What a Basic Helix Asks of Its Binder

An arginine sits among other basic residues on a helix near the start of the target, with an acidic residue a few positions before it. Any binder that settles here has to deal with that dense patch of charge. The target is a phage neck terminator protein from an unclassified Exiguobacterium, and the sequence shown may be one domain of it. The binder is a 63-residue minibinder. No laboratory measurements stand behind this account: structures and outcomes alike are computed predictions.

Target sequence: MINYREIKRILVQHIKTHTGHEVILQGSNDTQPAYPFCAYTLTSPYLPVSEAEVDGQLIEDVEMVFSFTWHSTDATEVQELAHQTVMLFKLTQHRQALGDLGISFVKVEGIQSRDTFLSIDTERKYGVDIRFRTRHIETSSGELIETVEYEQQL
Starting binder: SENERIFRLYDDRAYTPEELSEKYNISKEEFYERLLAFARSQSEEFYEEMKEYVKEKREEEKQ

The predicted pose of the binder on its target:
């Protein structure tokens, strides 16, 4: 089983540590933190890109997409924080640190304003969608029952 | 409940055991026990998942 709890904690902690701002699950009912803050969601949890089976184990490389949206009262601030977030995953030192924890940066899927006309007077939003990769191993089990049945028919 | 709030801060907002221990004035051991207590209140399956998770975390901290 892919450890999604650990993956999200690692990514969220990485942003918190390097920006000094809170990162929260998008759509949670908890008290909203002070501006600026980032809201995240795992939008595409399972995008398999390669697999092999070795000695009863399925070994997969699985990609996933996280969406990160910055919130504040200043349009430039959220745009700059979204760009900084890209750099926090794209730069070599960050790729290496996350790679040591089993998470690879793949690419930026998009970066754009996420303002809504209903809230633009009070809140500005800017976000980025980032694709990551992890390796996952599952135990396969099974025996070739057809082989036994085929021989007995003789 | 307070155990639910602790779990959400840990799981959704990536607060560290150290941060939550300080915030709630509890030991790190009590923090892990609170994660387990919340999971048990939710389901047996979630409790078993969290037991394995906490065991791994405790082993990492010994390293």
């Amino acid at each position: 089983m892919i450890n999604y709890r650990e993956i999200k904690r690692i990514l969220v902690q990485h942003i918190k540590t390097h920006t000094g701002h809170e990162v929260i699950l998008q759509g949670s009912n908890d008290t909203q933190p002070a501006y600026p803050f980032c809201a995240y969601t795992l939008t595409s949890p399972y995008l398999p890109v390669s697999e092999a089976e070795v000695d009863g184990q399925l070994i997969e490389d699985v990609e996933m997409v996280f969406s990160f949206t910055w919130h504040s009262t200043d349009a430039t601030e959220v745009q700059e924080l979204a760009h900084q977030t890209v750099m926090l995953f794209k730069l070599t030192q960050h790729r290496q640190a996350l790679g040591d924890l089993g998470i690879s940066f793949v690419k930026v899927e998009g970066i754009q304003s996420r303002d809504t006309f209903l809230s633009i007077d009070t809140e500005r939003k800017y976000g980025v969608d980032i694709r990551f990769r992890t390796r996952h191993i599952e135990t396969s089990s099974g025996e070739l029952i057809e082989t036994v049945e085929y021989e007995q028919q003789l | 409940s307070e155990n639910e709030r602790i779990f959400r801060l840990y799981d959704d907002r990536a607060y560290t055991p150290e941060e939550l221990s300080e915030k709630y004035n509890i030991s790190k051991e009590e923090f892990y026990e609170r994660l387990l207590a919340f999971a048990r209140s939710q389901s047996e399956e979630f409790y078993e998942e969290m037991k394995e998770y906490v065991k791994e975390k405790r082993e990492e901290e010994k390293q």

The arginine is R9, and its basic neighbors on the helix are R5, K8 and K16. Around them lie acidic E6, E22 and D30, and a greasy strand with I24 and L25. In the starting model, the binder's helix 1 and the loop after it do most of the work, while helix 4 adds contacts at the edge. Each mutant below is made from the running best at that point, and its changes are carried forward only if it becomes the new running best.

1. What happens when two neighbors on helix 1 both become glutamine, Y10Q and D11Q?
Result: The modelled interface deteriorates sharply, and the starting design remains the running best. Before the changes, Y10 packs on R9 and its backbone hydrogen-bonds to the same residue, while D11 forms salt bridges with R5 and K8. The mutant has no placement reliable enough to show new contacts. Glutamine has neither an aromatic ring nor a charge, which may be why it suits this basic patch poorly, though the two changes can't be separated.

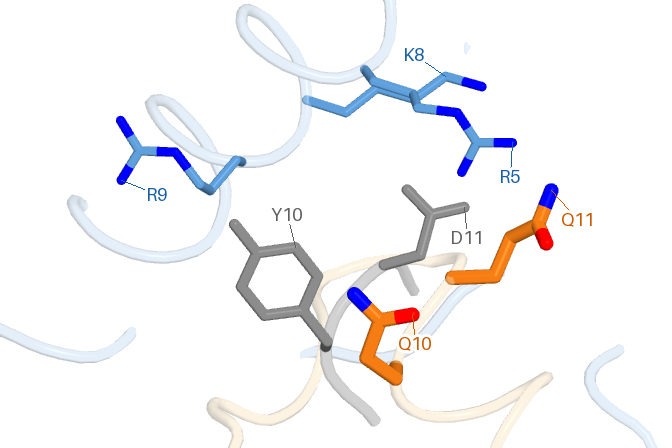
Close-up of Y10Q and D11Q near target residues R5, K8 and R9, with the old side chains gray, the new ones orange and the target's residues blue. Dashes in these pictures mark polar contacts in a single prediction; a bond that most other predictions lack is treated as absent in the text.

2. How does helix 1 fare with F7Q, D11T and D12W together?
Result: It fares much worse, with a large predicted loss, so nothing is carried forward. F7 only grazes the target's R5, but D11 bridges R5 and K8. D12 pairs with K8, packs on L25 and uses its backbone to hydrogen-bond to Y40. No trustworthy pose emerges for the mutant. Two negative charges facing basic residues are gone, a likely part of the problem, but the trio doesn't reveal each change's share.

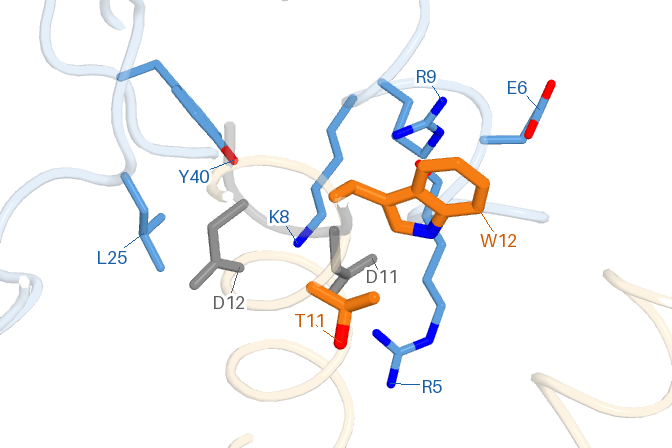
Close-up of D11T and D12W, laid onto the earlier design's pose, near target residues R5, E6, K8, R9, L25 and Y40.

3. What if D12 alone, on helix 1, becomes a greasy isoleucine, D12I?
Result: The modelled interface plainly deteriorates, and the running best is unchanged. The aspartate had a salt bridge with K8, packing on L25 and a backbone hydrogen bond to Y40. The new contacts can't be read with confidence. As this is a single change, the loss belongs to it; isoleucine cannot answer K8's positive charge, which probably matters here.

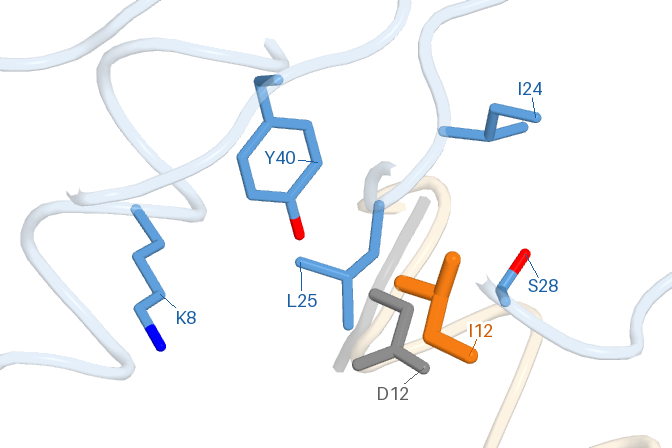
Close-up of D12I near target residues K8, I24, L25, S28 and Y40.

4. In the loop after helix 1, what does trimming alanine to glycine do, A14G?
Result: The modelled interface improves, and A14G joins the running best. A14 packs on R9, V12 and Q13. G14 gives up that packing, and its backbone hydrogen-bonds to Q13 instead. Glycine's small size may let the loop sit closer to the helix. The gain comes even though the binder's K57, on helix 4, now lies near R9, a pairing of like charges.

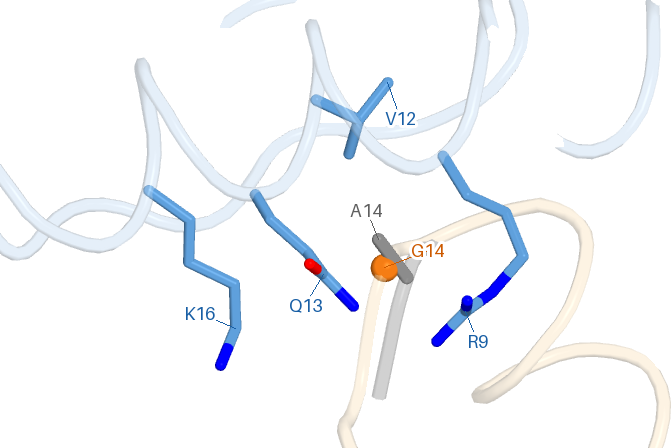
Close-up of A14G near target residues R9, V12, Q13 and K16.

5. On helix 1, how do R5K and Y10Q behave together?
Result: Badly, by the model's reckoning: the interface deteriorates greatly and both changes are dropped. The binder's own R5 makes a salt bridge with the target's D30, while Y10 packs on R9 and hydrogen-bonds to it through both side chain and backbone. The mutant's pose is too uncertain to interpret. Lysine keeps the positive charge, so the lost tyrosine ring is the more obvious suspect, but the pair leaves that unproven.

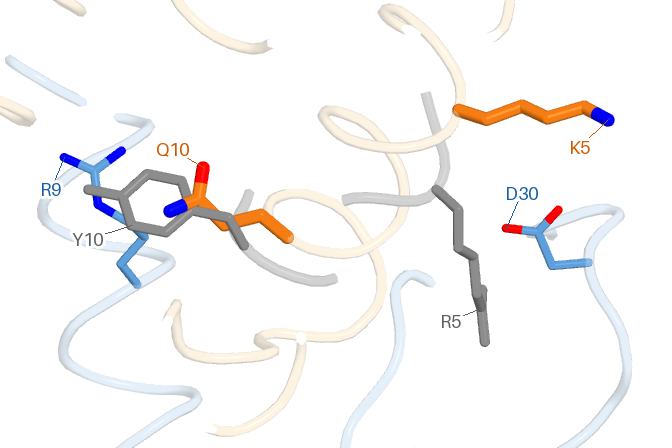
Close-up of R5K and Y10Q near target residues R9 and D30.

6. What follows from two phenylalanine replacements, F31V on helix 3 and F46L on helix 4?
Result: The modelled interface improves, and both changes are carried forward. The contacts don't explain why. Position 31 has no lasting contact with the target before or after, and position 46 touches the target's R5 only lightly in either form. Elsewhere, contacts are even lost: Y10's side-chain hydrogen bond to R9, and the links from Y53 and K57 to E6. An effect within the binder's own fold is possible, but these contacts can't show it.

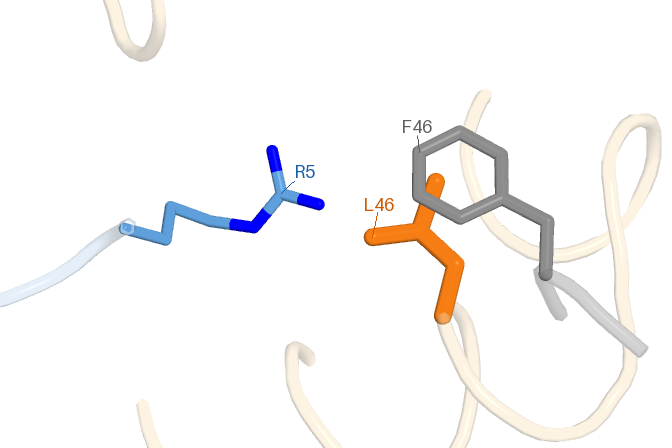
Close-up of F46L near target residue R5.

7. Can helix 1 and its loop take D11E with R13L?
Result: No, the predicted interface deteriorates sharply, and the running best stands. D11 packs on R5, bridges R5 and K8, and adds a backbone hydrogen bond to K8. R13 packs on I24, hydrogen-bonds to the backbone of T31 through its side chain, and to K16 through its own backbone. The mutant has no dependable pose. Glutamate keeps the charge but is longer, while leucine loses charge and polarity altogether; either could contribute.

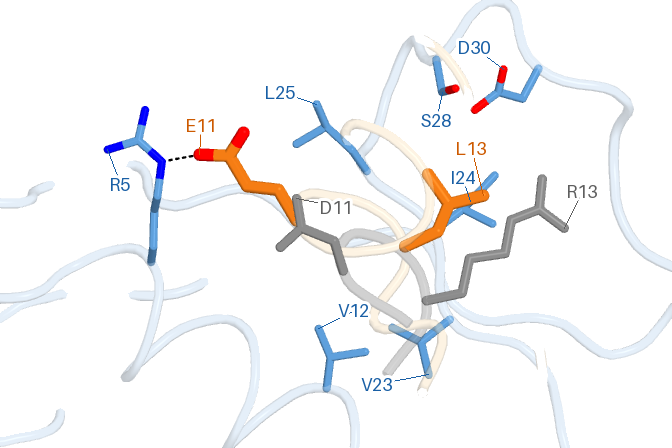
Close-up of D11E and R13L near target residues R5, V12, V23, I24, L25, S28 and D30.

8. What do D12L on helix 1 and L46M and Y53V on helix 4 do as a set?
Result: The modelled interface deteriorates plainly, so none is kept. L12 retains the backbone hydrogen bond to Y40 but loses the salt bridge with K8 and the packing on L25. M46 loses a slight contact with R5, and V53 grazes R9 much as tyrosine did. New salt bridges from the binder's R8 to D30 and from R13 to E22 don't rescue the result. The missing charge at 12 is a reasonable suspect, not an isolated cause.

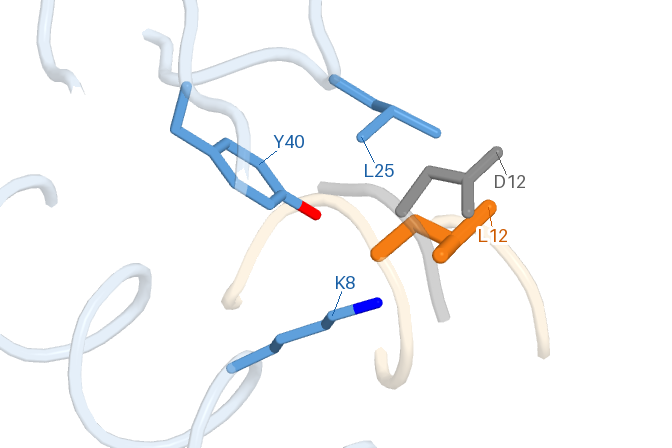
Close-up of D12L near target residues K8, L25 and Y40.

9. How does the basic patch respond to D11N on helix 1, with L46H and E49I on helix 4?
Result: Poorly, with a large predicted deterioration, and the running best is unchanged. D11's salt bridges with R5 and K8 give way to faint contact with R5 and R9. E49's salt bridge with R5 also goes, leaving I49 lightly against N3. H46 does pack on R5. Two acids have been removed opposite basic residues, which plausibly outweighs that packing, though the changes came together.

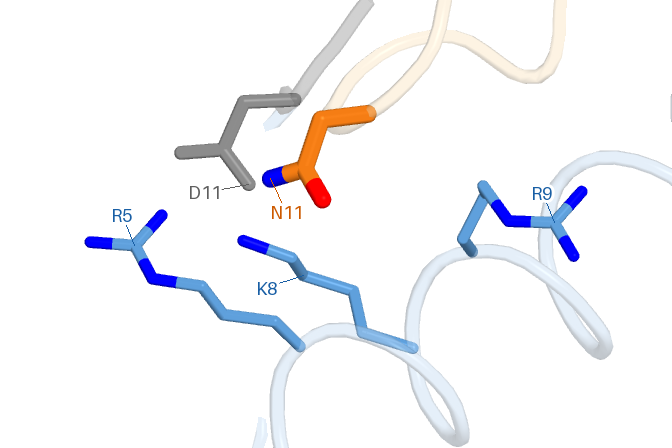
Close-up of D11N near target residues R5, K8 and R9.

10. What of Y10W on helix 1, R13K in the loop and L46V on helix 4?
Result: The modelled interface plainly deteriorates, and all three are set aside. Yet most contacts survive. W10 packs on R5 and R9 and keeps the backbone hydrogen bond to R9. K13 still packs on I24 and gains a salt bridge with D30, but loses the side-chain bond to T31's backbone. V46 touches R5 as lightly as leucine did. The binder's E56 now sits near E6, where like charges may repel, but the contacts give no full explanation.

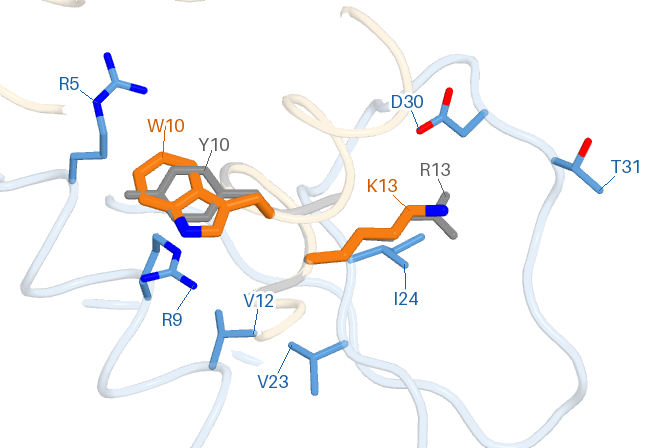
Close-up of Y10W and R13K near target residues R5, R9, V12, V23, I24, D30 and T31.

11. How does the stretch from loop to helix 2 respond to G14L, T16I and E19R?
Result: The modelled interface deteriorates greatly, and the running best holds. G14 offers its backbone hydrogen bond to Q13, T16 lightly touches R9 and Q13, and E19 on helix 2 makes a salt bridge with K16. The mutant's pose is not reliable enough to compare. Arginine at 19 would place positive charge near positive charge, a likely handicap, but bulk at 14 and 16 changed too.

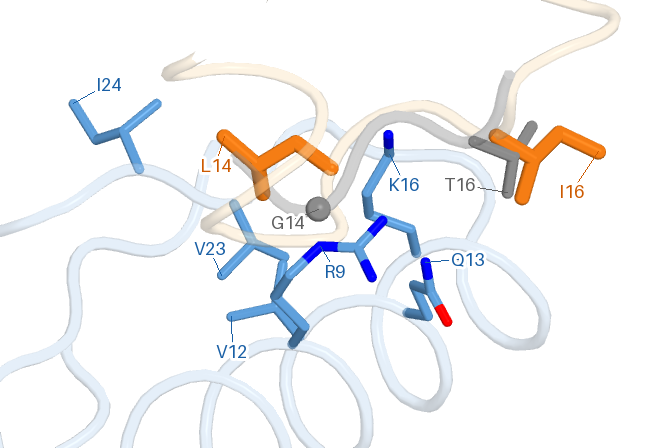
Close-up of G14L and T16I, laid onto the earlier design's pose, near target residues R9, V12, Q13, K16, V23 and I24.

12. D12I returns, now on the updated running best: what does it do alone on helix 1?
Result: The predicted loss is large this time, and the aspartate stays. Here the new contacts can be read. I12 packs on I24, L25 and S28 and keeps the backbone hydrogen bond to Y40. What vanishes is the salt bridge with K8, along with D11's own bridge to K8. Extra greasy packing seems not to repay the lost charge pairing.

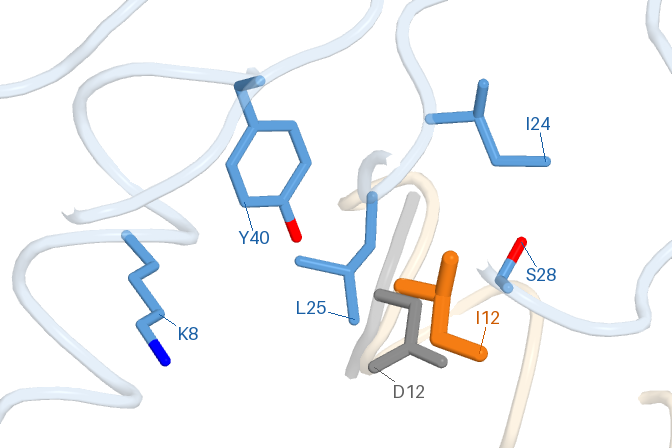
Close-up of D12I near target residues K8, I24, L25, S28 and Y40.

13. What does the loop's Y15 contribute, judged by Y15V alone?
Result: A great deal, it seems, since the modelled interface deteriorates sharply and the change is rejected. Y15 packs on E22 and hydrogen-bonds to it, while its backbone hydrogen-bonds to R9. No confident placement is available for V15. Valine is smaller and has no hydroxyl, so it cannot replace the tyrosine's side-chain hydrogen bond, a plausible reason for the loss.

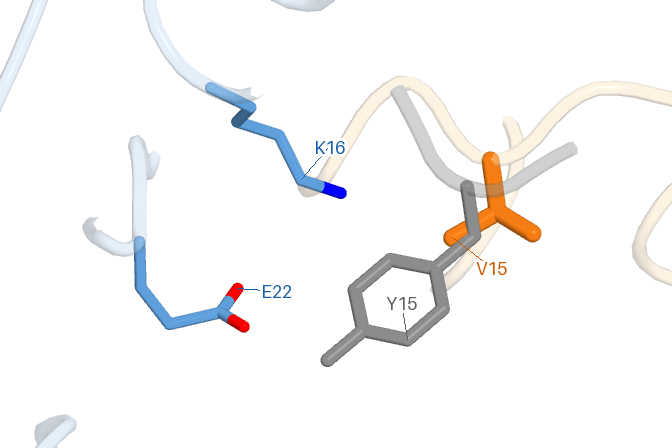
Close-up of Y15V near target residues K16 and E22.

14. What comes of P17A on helix 2, F38Y on helix 3 and Y53H on helix 4?
Result: The modelled interface improves, and all three enter the running best. Positions 17 and 38 have no lasting target contact in either form. At 53, tyrosine's faint touch on R9 becomes packing, and histidine adds a hydrogen bond to E6. Elsewhere, D11 gains a salt bridge with R9, and R13 gains two, with E22 and D30, while some backbone bonds are lost. Histidine's polar ring may help, but the trio shares the credit.

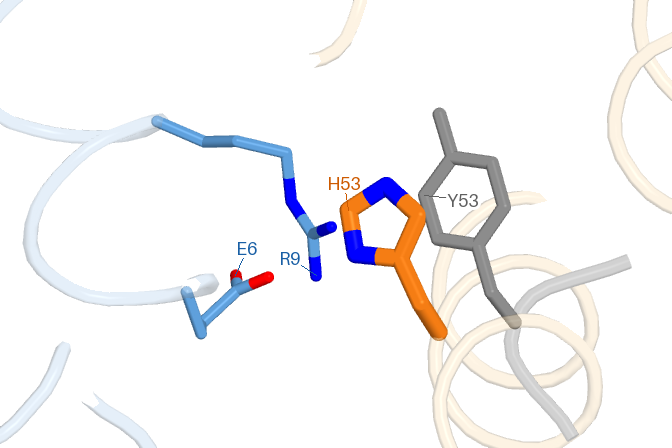
Close-up of Y53H near target residues E6 and R9.

15. How do F7E on helix 1, R13L in the loop and E19A on helix 2 fare together?
Result: The modelled interface deteriorates severely, and the running best remains. F7 grazes R5. R13 bridges E22 and D30 and packs on I24, while E19 bridges K16. No pose is firm enough to show what replaces them. Leucine and alanine both lack the charge needed for those salt bridges, a probable but unseparated cause.

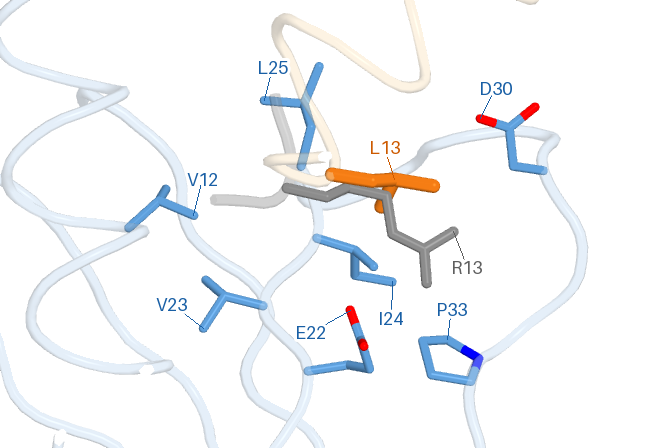
Close-up of R13L near target residues V12, E22, V23, I24, L25, D30 and P33.

16. With R13Q alone, what does the loop lose or keep?
Result: The modelled interface deteriorates plainly, and arginine is retained. Q13 still packs on I24, but the salt bridges with E22 and D30 are gone, as is E49's packing on N3. Glutamine is polar but uncharged, so the missing positive charge is the likeliest reason.

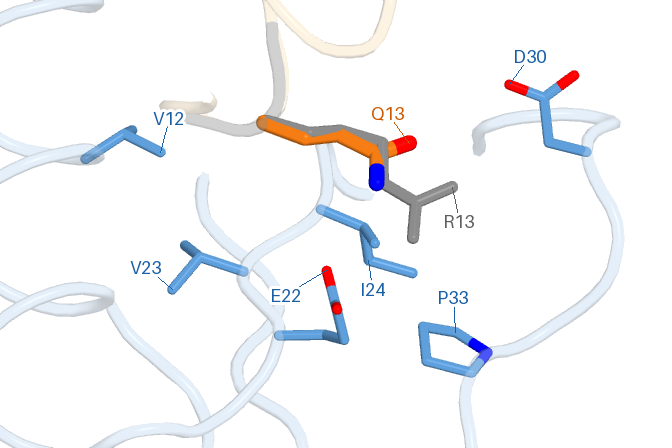
Close-up of R13Q near target residues V12, E22, V23, I24, D30 and P33.

17. And if Y10W on helix 1 is joined by a reversed charge in the loop, R13E?
Result: The predicted interface deteriorates sharply, and neither change is kept. W10 packs on R9, as tyrosine did, and adds a backbone hydrogen bond to it. E13 still packs on I24, but its charge now lies near that of E22, and both of R13's salt bridges are lost. Y15 also loses its packing on K16 and its hydrogen bond to E22. Repulsion at 13 is a likely contributor, though the pair doesn't isolate it.

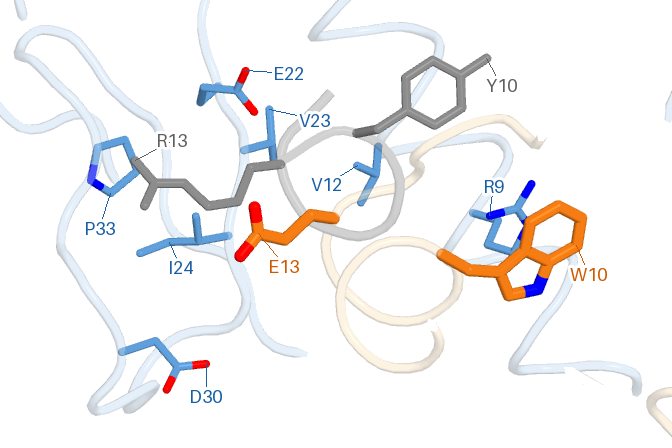
Close-up of Y10W and R13E near target residues R9, V12, E22, V23, I24, D30 and P33.

The overall best is therefore the mutant that added P17A, F38Y and Y53H to A14G, F31V and F46L. Its modelled interface is improved by a large margin over the start, and its pose is predicted with confidence.

Final binder: SENERIFRLYDDRGYTAEELSEKYNISKEEVYERLLAYARSQSEELYEEMKEHVKEKREEEKQ

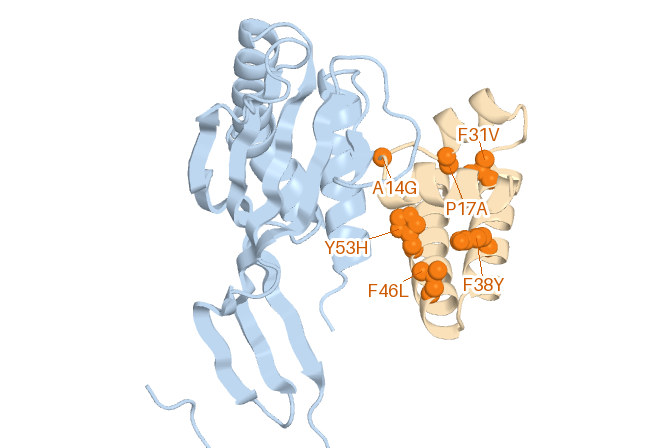
The whole final complex, with the target pale blue, the binder pale orange and the side chains that differ from the start shown as orange spheres.

What does this target want from a binder? Above all, the predictions favor negative charge against its basic helix. D12 has the clearest support, because isoleucine alone loses there twice. D11 faces R5, K8 and R9; glutamine, threonine, glutamate and asparagine all lose there, but always alongside other changes. E19 opposite K16 and E49 near R5 and R9 fit the same pattern, with the same doubt.

The loop needs the opposite charge at 13, where arginine reaches E22 and D30 and packs on I24. Glutamine alone is worse, and a negative residue looks especially risky. Position 15 favors tyrosine over valine, and position 14 favors glycine over alanine. At 10, an aromatic ring against R9 looks useful, but glutamine and tryptophan were tried only in company.

On helix 4, histidine at 53 suits E6 and R9 in the final model, though its own effect is unproven. Nor do the contacts explain the gain that came with valine at 31 and leucine at 46. The changes to avoid first are greasy residues in place of D12, loss of the charge at 13, and positive charge facing K16.